# Fitting a helical minibinder to a carrier domain

A surface with exposed methionines next to a cluster of carboxylates poses an awkward chemical problem: a binder has to cover the greasy side chains without stripping water from charges that it cannot pair. The site on this carrier domain-containing protein from Gammaproteobacteria was such a surface, with an adjoining loop that also offered backbone hydrogen bonds.

Target sequence: MPRFGMRKTVHNFISDFLRDGDFHDDVSLESLGLDKADIMMLITRLEDEYGLTAFTSEEDKLLEQAVTANDLWKFLQEINRH

Starting minibinder, 89 residues: NPPPSAEEIEEEAEEEFEELQEELEEGGDAEELLQQAQQIFQKKMQQLMQQLKKAAAGGAAAITTTTSAITITYFYYYRVYKRVIKRLA

Here is the predicted structure of the unmutated complex.
Amino acid sequence: MPRFGMRKTVHNFISDFLRDGDFHDDVSLESLGLDKADIMMLITRLEDEYGLTAFTSEEDKLLEQAVTANDLWKFLQEINRH
Amino acid sequence: NPPPSAEEIEEEAEEEFEELQEELEEGGDAEELLQQAQQIFQKKMQQLMQQLKKAAAGGAAAITTTTSAITITYFYYYRVYKRVIKRLA
Repeated sequence: MPRFGMRKTVHNFISDFLRDGDFHDDVSLESLGLDKADIMMLITRLEDEYGLTAFTSEEDKLLEQAVTANDLWKFLQEINRH
Repeated sequence: NPPPSAEEIEEEAEEEFEELQEELEEGGDAEELLQQAQQIFQKKMQQLMQQLKKAAAGGAAAITTTTSAITITYFYYYRVYKRVIKRLA
């Protein structure tokens, strides 16, 4: 388990996937070349890394609306509060 | 009716797995819902494998679209599976 905060871990997972860490966490994931399948794989890996699971339709909508790395981090923070 | 496209199969899977998630939220029987999720997943994968065979004749873009639909459908199933397993634990 990395010792970084959750926000940095999200950045690093995406950086490893892209093999490039030089992006701002507010840039759209689509503009970085990630499609829907890529995003679903990344968020699922992040959930499993922290042992987290979304339980509600409201949480699923938050993920559906995610556009950036920061949005994925906010989603993980939300499901971690439960 | 003509067979559904890979995109239509993915959309149908999303809707069907969403319905199972709603039933789980409402206190539905987790073991029964897991069985339903497995049946949906098996049916959708069978349909998508048929689309993949067609996509092999249709070129790289068709293959990419179909494999993306397979991946997304798997993750819809996996997310339901995780919720059910946590409820059963």

The structures and binding effects described here may be plausible, but all were computed rather than measured. The binder met the target mainly through helix 3, with helix 1 alongside. Each variant was built on and compared with the reference, meaning the best design up to that point. Residues belong to the binder unless marked as the target's.

## Helix 3 and the neighboring face of helix 1

K82→Q replaced a helix 3 lysine that formed salt bridges with target E47 and D48, hydrogen-bonded to the backbone of target L52 and rested on target T53. It was predicted to be strongly deleterious, and no reliable binding mode emerged. Glutamine can donate hydrogen bonds, but it probably could not stand in for a positive charge between carboxylates.

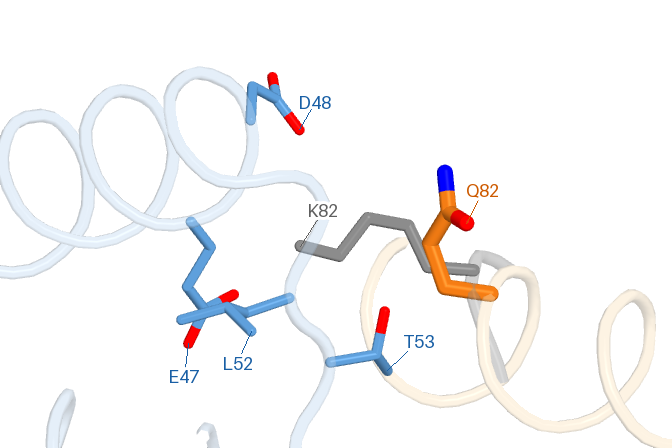
K82→Q, with the old side chain in gray, the new one in orange, and target E47, D48, L52 and T53 in blue. These views use one predicted model apiece and draw its polar contacts as dashes; only those that persist from model to model count as bonds in the text.

Nearer the start of that helix, I72→W enlarged a side chain lying against target K36 and A37. The prediction was severely deleterious. The binder could not be placed with confidence, perhaps because an indole was too bulky for this close approach between helices.

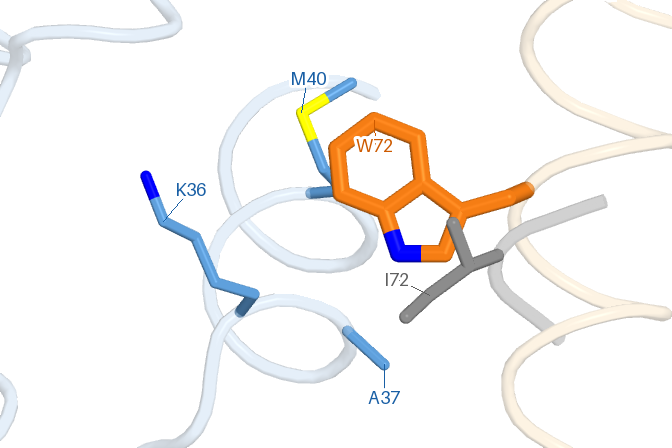
I72→W beside target K36, A37 and M40.

E22→S shortened a helix 1 glutamate that had no persistent partner on the target. This was predicted to be neutral. Serine found no partner either, consistent with a position outside the working interface, and the reference kept E22.

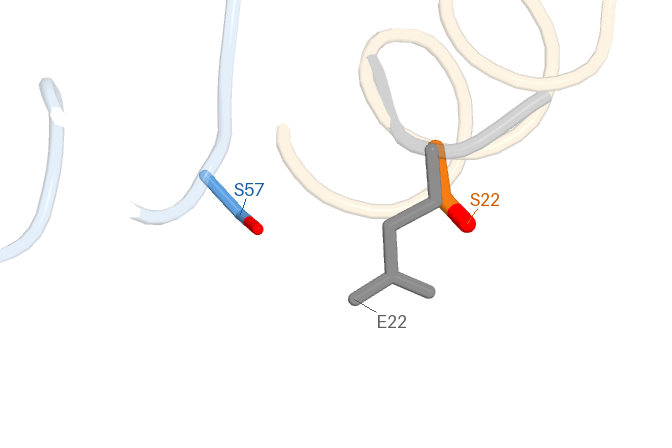
E22→S with target S57.

R79→P took out a helix 3 arginine paired with target D60. The computed effect was strongly deleterious, leaving no dependable complex. Proline removes both the charge and a backbone NH, so lost pairing and a distorted helix could each have contributed.

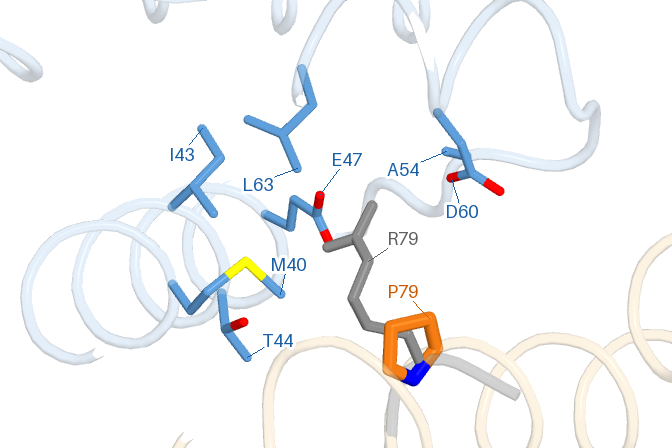
R79→P laid onto the reference pose, with target residues including T44, E47 and D60.

## The methionine patch and its acidic border

F75→Y added a hydroxyl to the ring covering target M40, M41 and T44. It was predicted to be beneficial, and this variant became the reference. Tyrosine touched the same residues, so the contacts did not explain the gain.

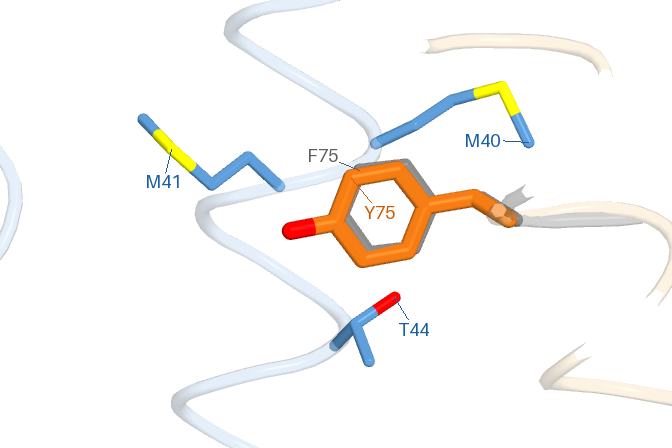
F75→Y against target M40, M41 and T44.

Y75→T/R83→V changed that tyrosine together with an arginine that lay on target A54 and F55, bonded to the backbone of target A54 and paired with target D60. The combination was predicted to be highly deleterious and gave no trustworthy pose. Short, β-branched side chains have little reach and suit helices poorly, which may have mattered, although the blame could not be divided between them.

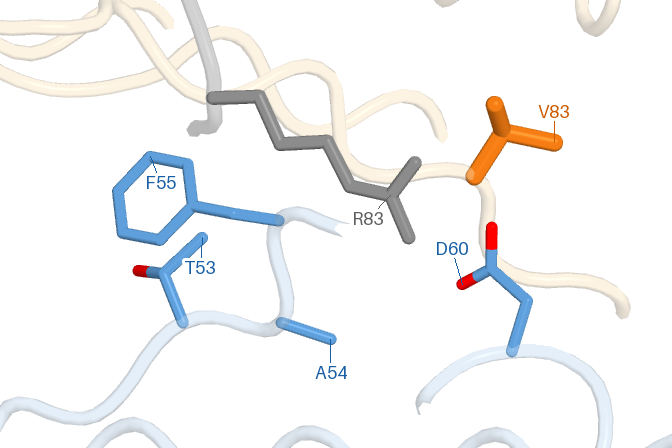
R83→V from the double variant, laid onto the reference pose beside target T53, A54, F55 and D60.

Y78→F removed the hydroxyl from a helix 3 tyrosine that leaned on target T44 and D48 and hydrogen-bonded to the latter. The predicted effect was strongly deleterious. Phenylalanine held no lasting contact, and the losses elsewhere included the E10 salt bridge to target K36 and the packing of Y75 against target M41. The hydroxyl probably anchored the ring and helped set the binder's position.

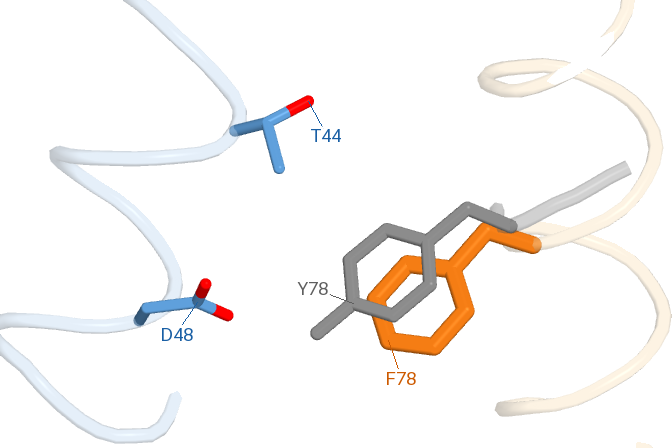
Y78→F beside target T44 and D48.

R79→E reversed the charge of the arginine, which in this reference paired with target E47. Predicted to be severely deleterious, the variant had no well-defined docking. A carboxylate here would probably be repelled by target E47 and D60.

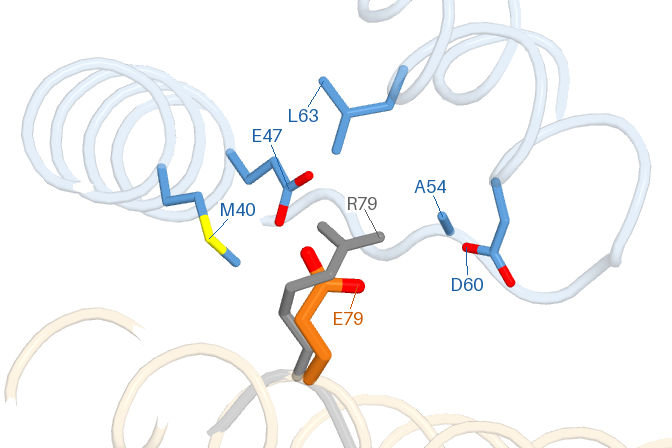
R79→E superimposed on the reference pose, with target M40, E47, A54, D60 and L63.

R79→L exchanged the same partner of target E47 for a hydrophobic residue. This too was predicted to be strongly deleterious, with no reliable pose. Since leucine favors helices and carries no repelling charge, the common problem at position 79 was likely the loss of arginine's long, cationic side chain.

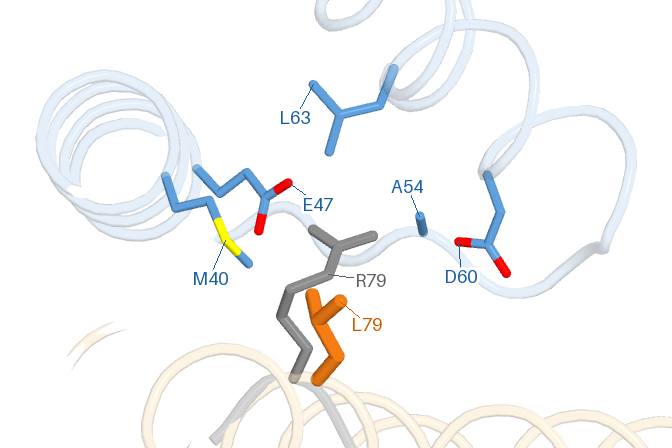
R79→L laid onto the reference pose among target M40, E47, A54, D60 and L63.

## The target's loop and the helix preceding it

On helix 1, E25→Y replaced a glutamate that touched target T56 and hydrogen-bonded to the backbone and side chain of target S57. It was predicted to be deleterious. Tyrosine spread over target F55, T56 and S57 and bonded to target D60, but that apparently did not repay the lost hydrogen bonds to target S57. Carboxylates are good partners for the exposed NH groups where a helix begins.

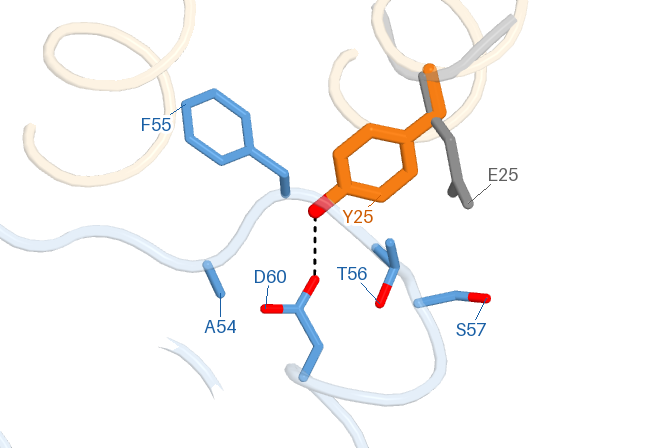
E25→Y with target A54, F55, T56, S57 and D60.

Y78→M put a flexible thioether in place of the ring contacting target T44 and D48. The prediction came out heavily deleterious. Methionine did not settle on the target, and E10 and E25 lost contacts with target K36 and T56, respectively. As with phenylalanine, hydrophobicity alone seemed insufficient here.

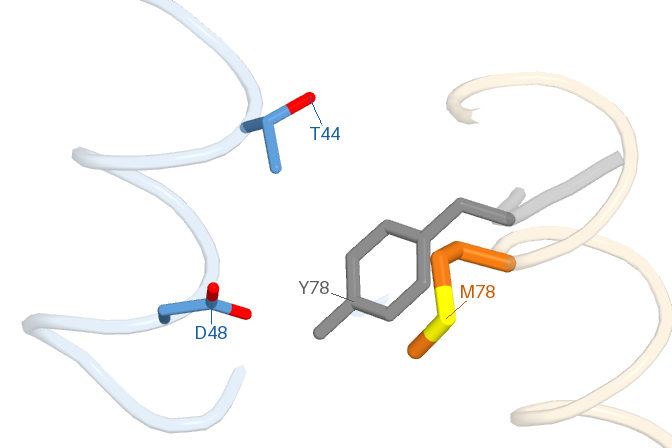
Y78→M beside target T44 and D48.

Y75→L/Y76→F altered adjacent tyrosines, the first covering target M40, M41 and T44, the second touching target M40 and hydrogen-bonding to target K36. Together they were predicted to be beneficial, and both entered the reference. L75 and F76 kept the packing partners without the hydrogen bond. E14 left the vicinity of target E64 and gained a salt bridge with target K36, while I72 lost contact with target M40. A more apolar cover for the methionines or better charge pairing may have helped, but neither replacement was tested alone.

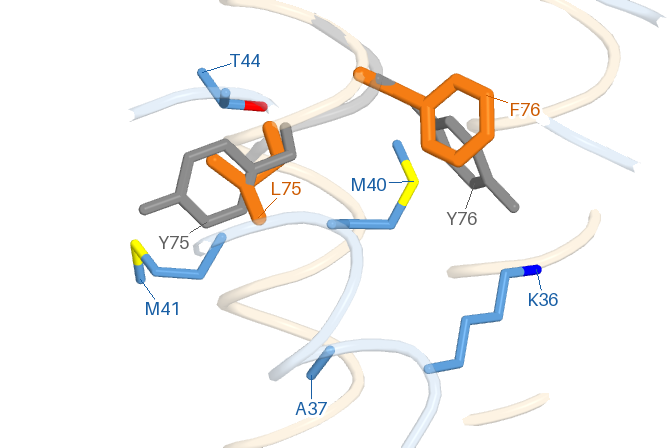
Y75→L/Y76→F against target K36, A37, M40, M41 and T44.

F76→Y/R79→P restored the hydroxyl on the ring over target M40 and removed the arginine, now bonded to target T44 and E47. The pair was predicted to be strongly deleterious, and no convincing complex formed in the model. Proline was the likelier cause, given its earlier result alone, so this said little about position 76.

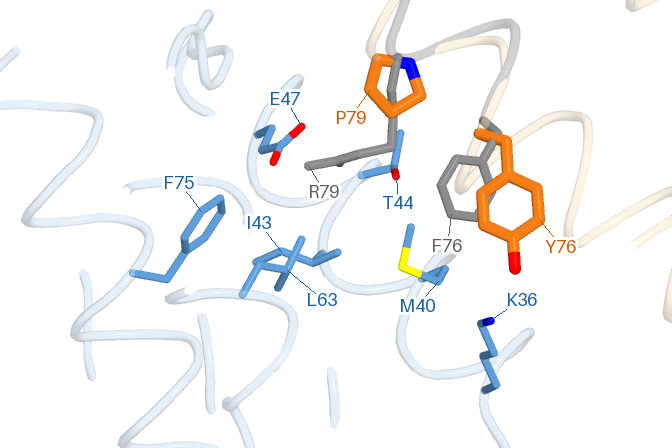
F76→Y/R79→P laid onto the reference pose, with target residues including K36, M40, T44 and E47.

## The carboxylates and loop backbone around the patch

K82→F substituted an aromatic ring for the lysine held by target E47, D48 and the backbone of target L52. A severely deleterious effect was predicted, with the binder's placement left uncertain. Neither a polar amide nor a large hydrophobe had served here, suggesting that the site needed a cation.

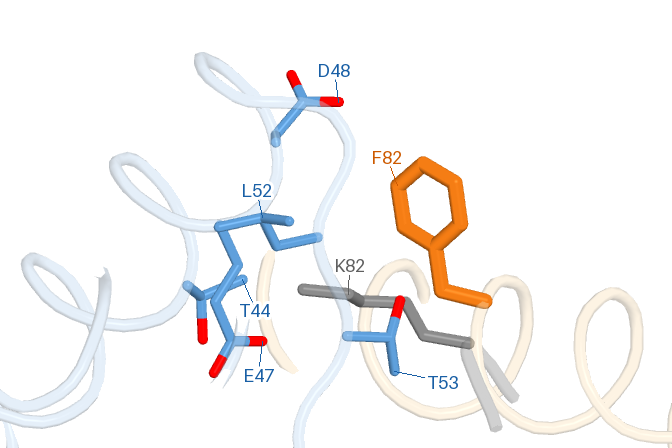
K82→F among target T44, E47, D48, L52 and T53.

E18→K reversed a helix 1 charge that sat close to target E64. The replacement was predicted to be beneficial and was carried into the reference. Lysine formed a salt bridge with target E64, plausibly turning a repulsion into an attraction.

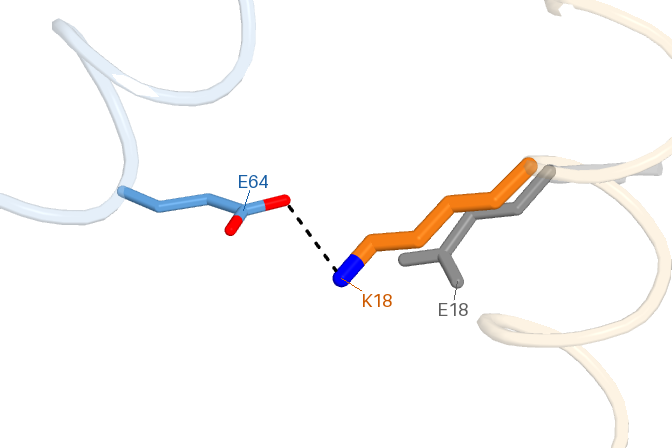
E18→K facing target E64.

Y78→E placed a carboxylate where tyrosine had touched target T44 and hydrogen-bonded to target D48. It was predicted to be highly deleterious and yielded no secure pose. Glutamate probably combined the loss of ring packing with repulsion from target D48.

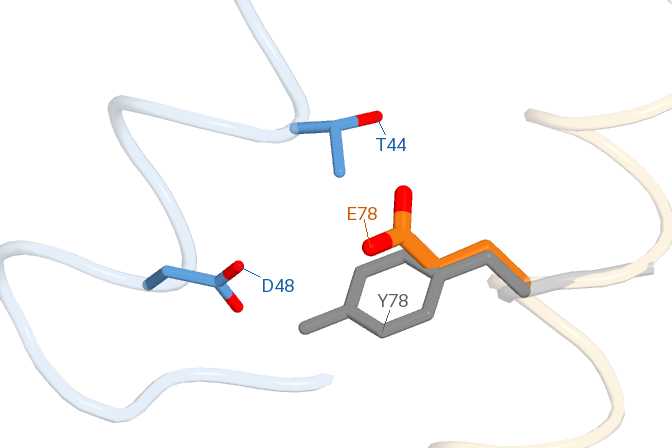
Y78→E superimposed on the reference pose, with target T44 and D48.

L75→F/Y78→K changed both the leucine over target M40, M41 and T44 and the tyrosine bonded to target D48. The predicted outcome was strongly deleterious. Lysine did touch target T44 and pair with target D48, but phenylalanine lay on target M40 and L63, R79 lost its hydrogen bond to target T44, and E25 lost contacts with target T56 and S57. The binder seemed to have shifted in a way that a new salt bridge could not offset, though neither replacement could be singled out.

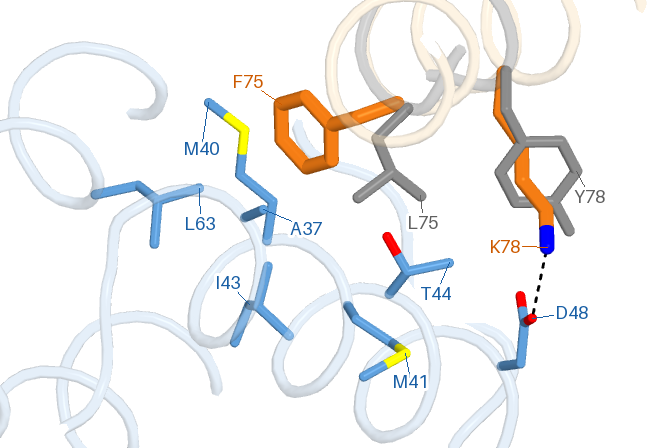
L75→F/Y78→K with target residues including M40, M41, T44, D48 and L63.

Near the end of helix 3, K86→Q replaced a lysine that bonded to the backbone of target G51 and lay against target F55. This was predicted to be strongly deleterious. Glutamine bonded to target T53 instead, K18 switched from target E64 to target D60, and E25 lost its backbone bond to target S57. Lysine's reach to the loop may have helped keep both binder helices in register.

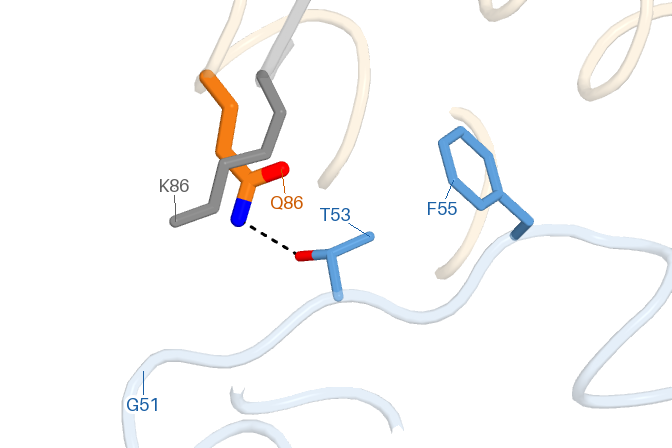
K86→Q beside target G51, T53 and F55.

## The interface as a whole

The best design carried E18→K/F75→L/Y76→F relative to the start, a combination predicted to be strongly beneficial.

Its sequence: NPPPSAEEIEEEAEEEFKELQEELEEGGDAEELLQQAQQIFQKKMQQLMQQLKKAAAGGAAAITTTTSAITITYLFYYRVYKRVIKRLA

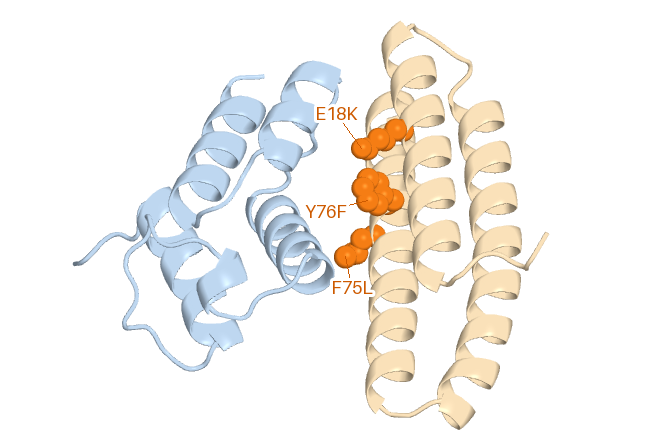
The whole final complex, with the target in pale blue, the binder in pale orange and the side chains that differ from the start as orange spheres.

The predictions favored an apolar cover for target M40 and M41, best supplied by L75 and F76 together, with the compact I72 against target K36 and A37. Beside that patch they favored tyrosine at 78, offering both a ring for target T44 and a hydroxyl for target D48. The rest of helix 3 presented long cations: R79 and K82 for the target E47/D48 cluster, K86 for the loop backbone, and R83 for the loop and target D60, although R83 was never changed alone. On helix 1, the preferred residues were lysine at 18, opposite target E64, and glutamate at 25, against target S57.

The predictions argued against a bulky ring at 72, a proline within helix 3, acids facing the target's carboxylates, and uncharged replacements at 79, 82 or 86. They also disfavored trading the hydrogen bonds of E25 or Y78 for more hydrophobic side chains.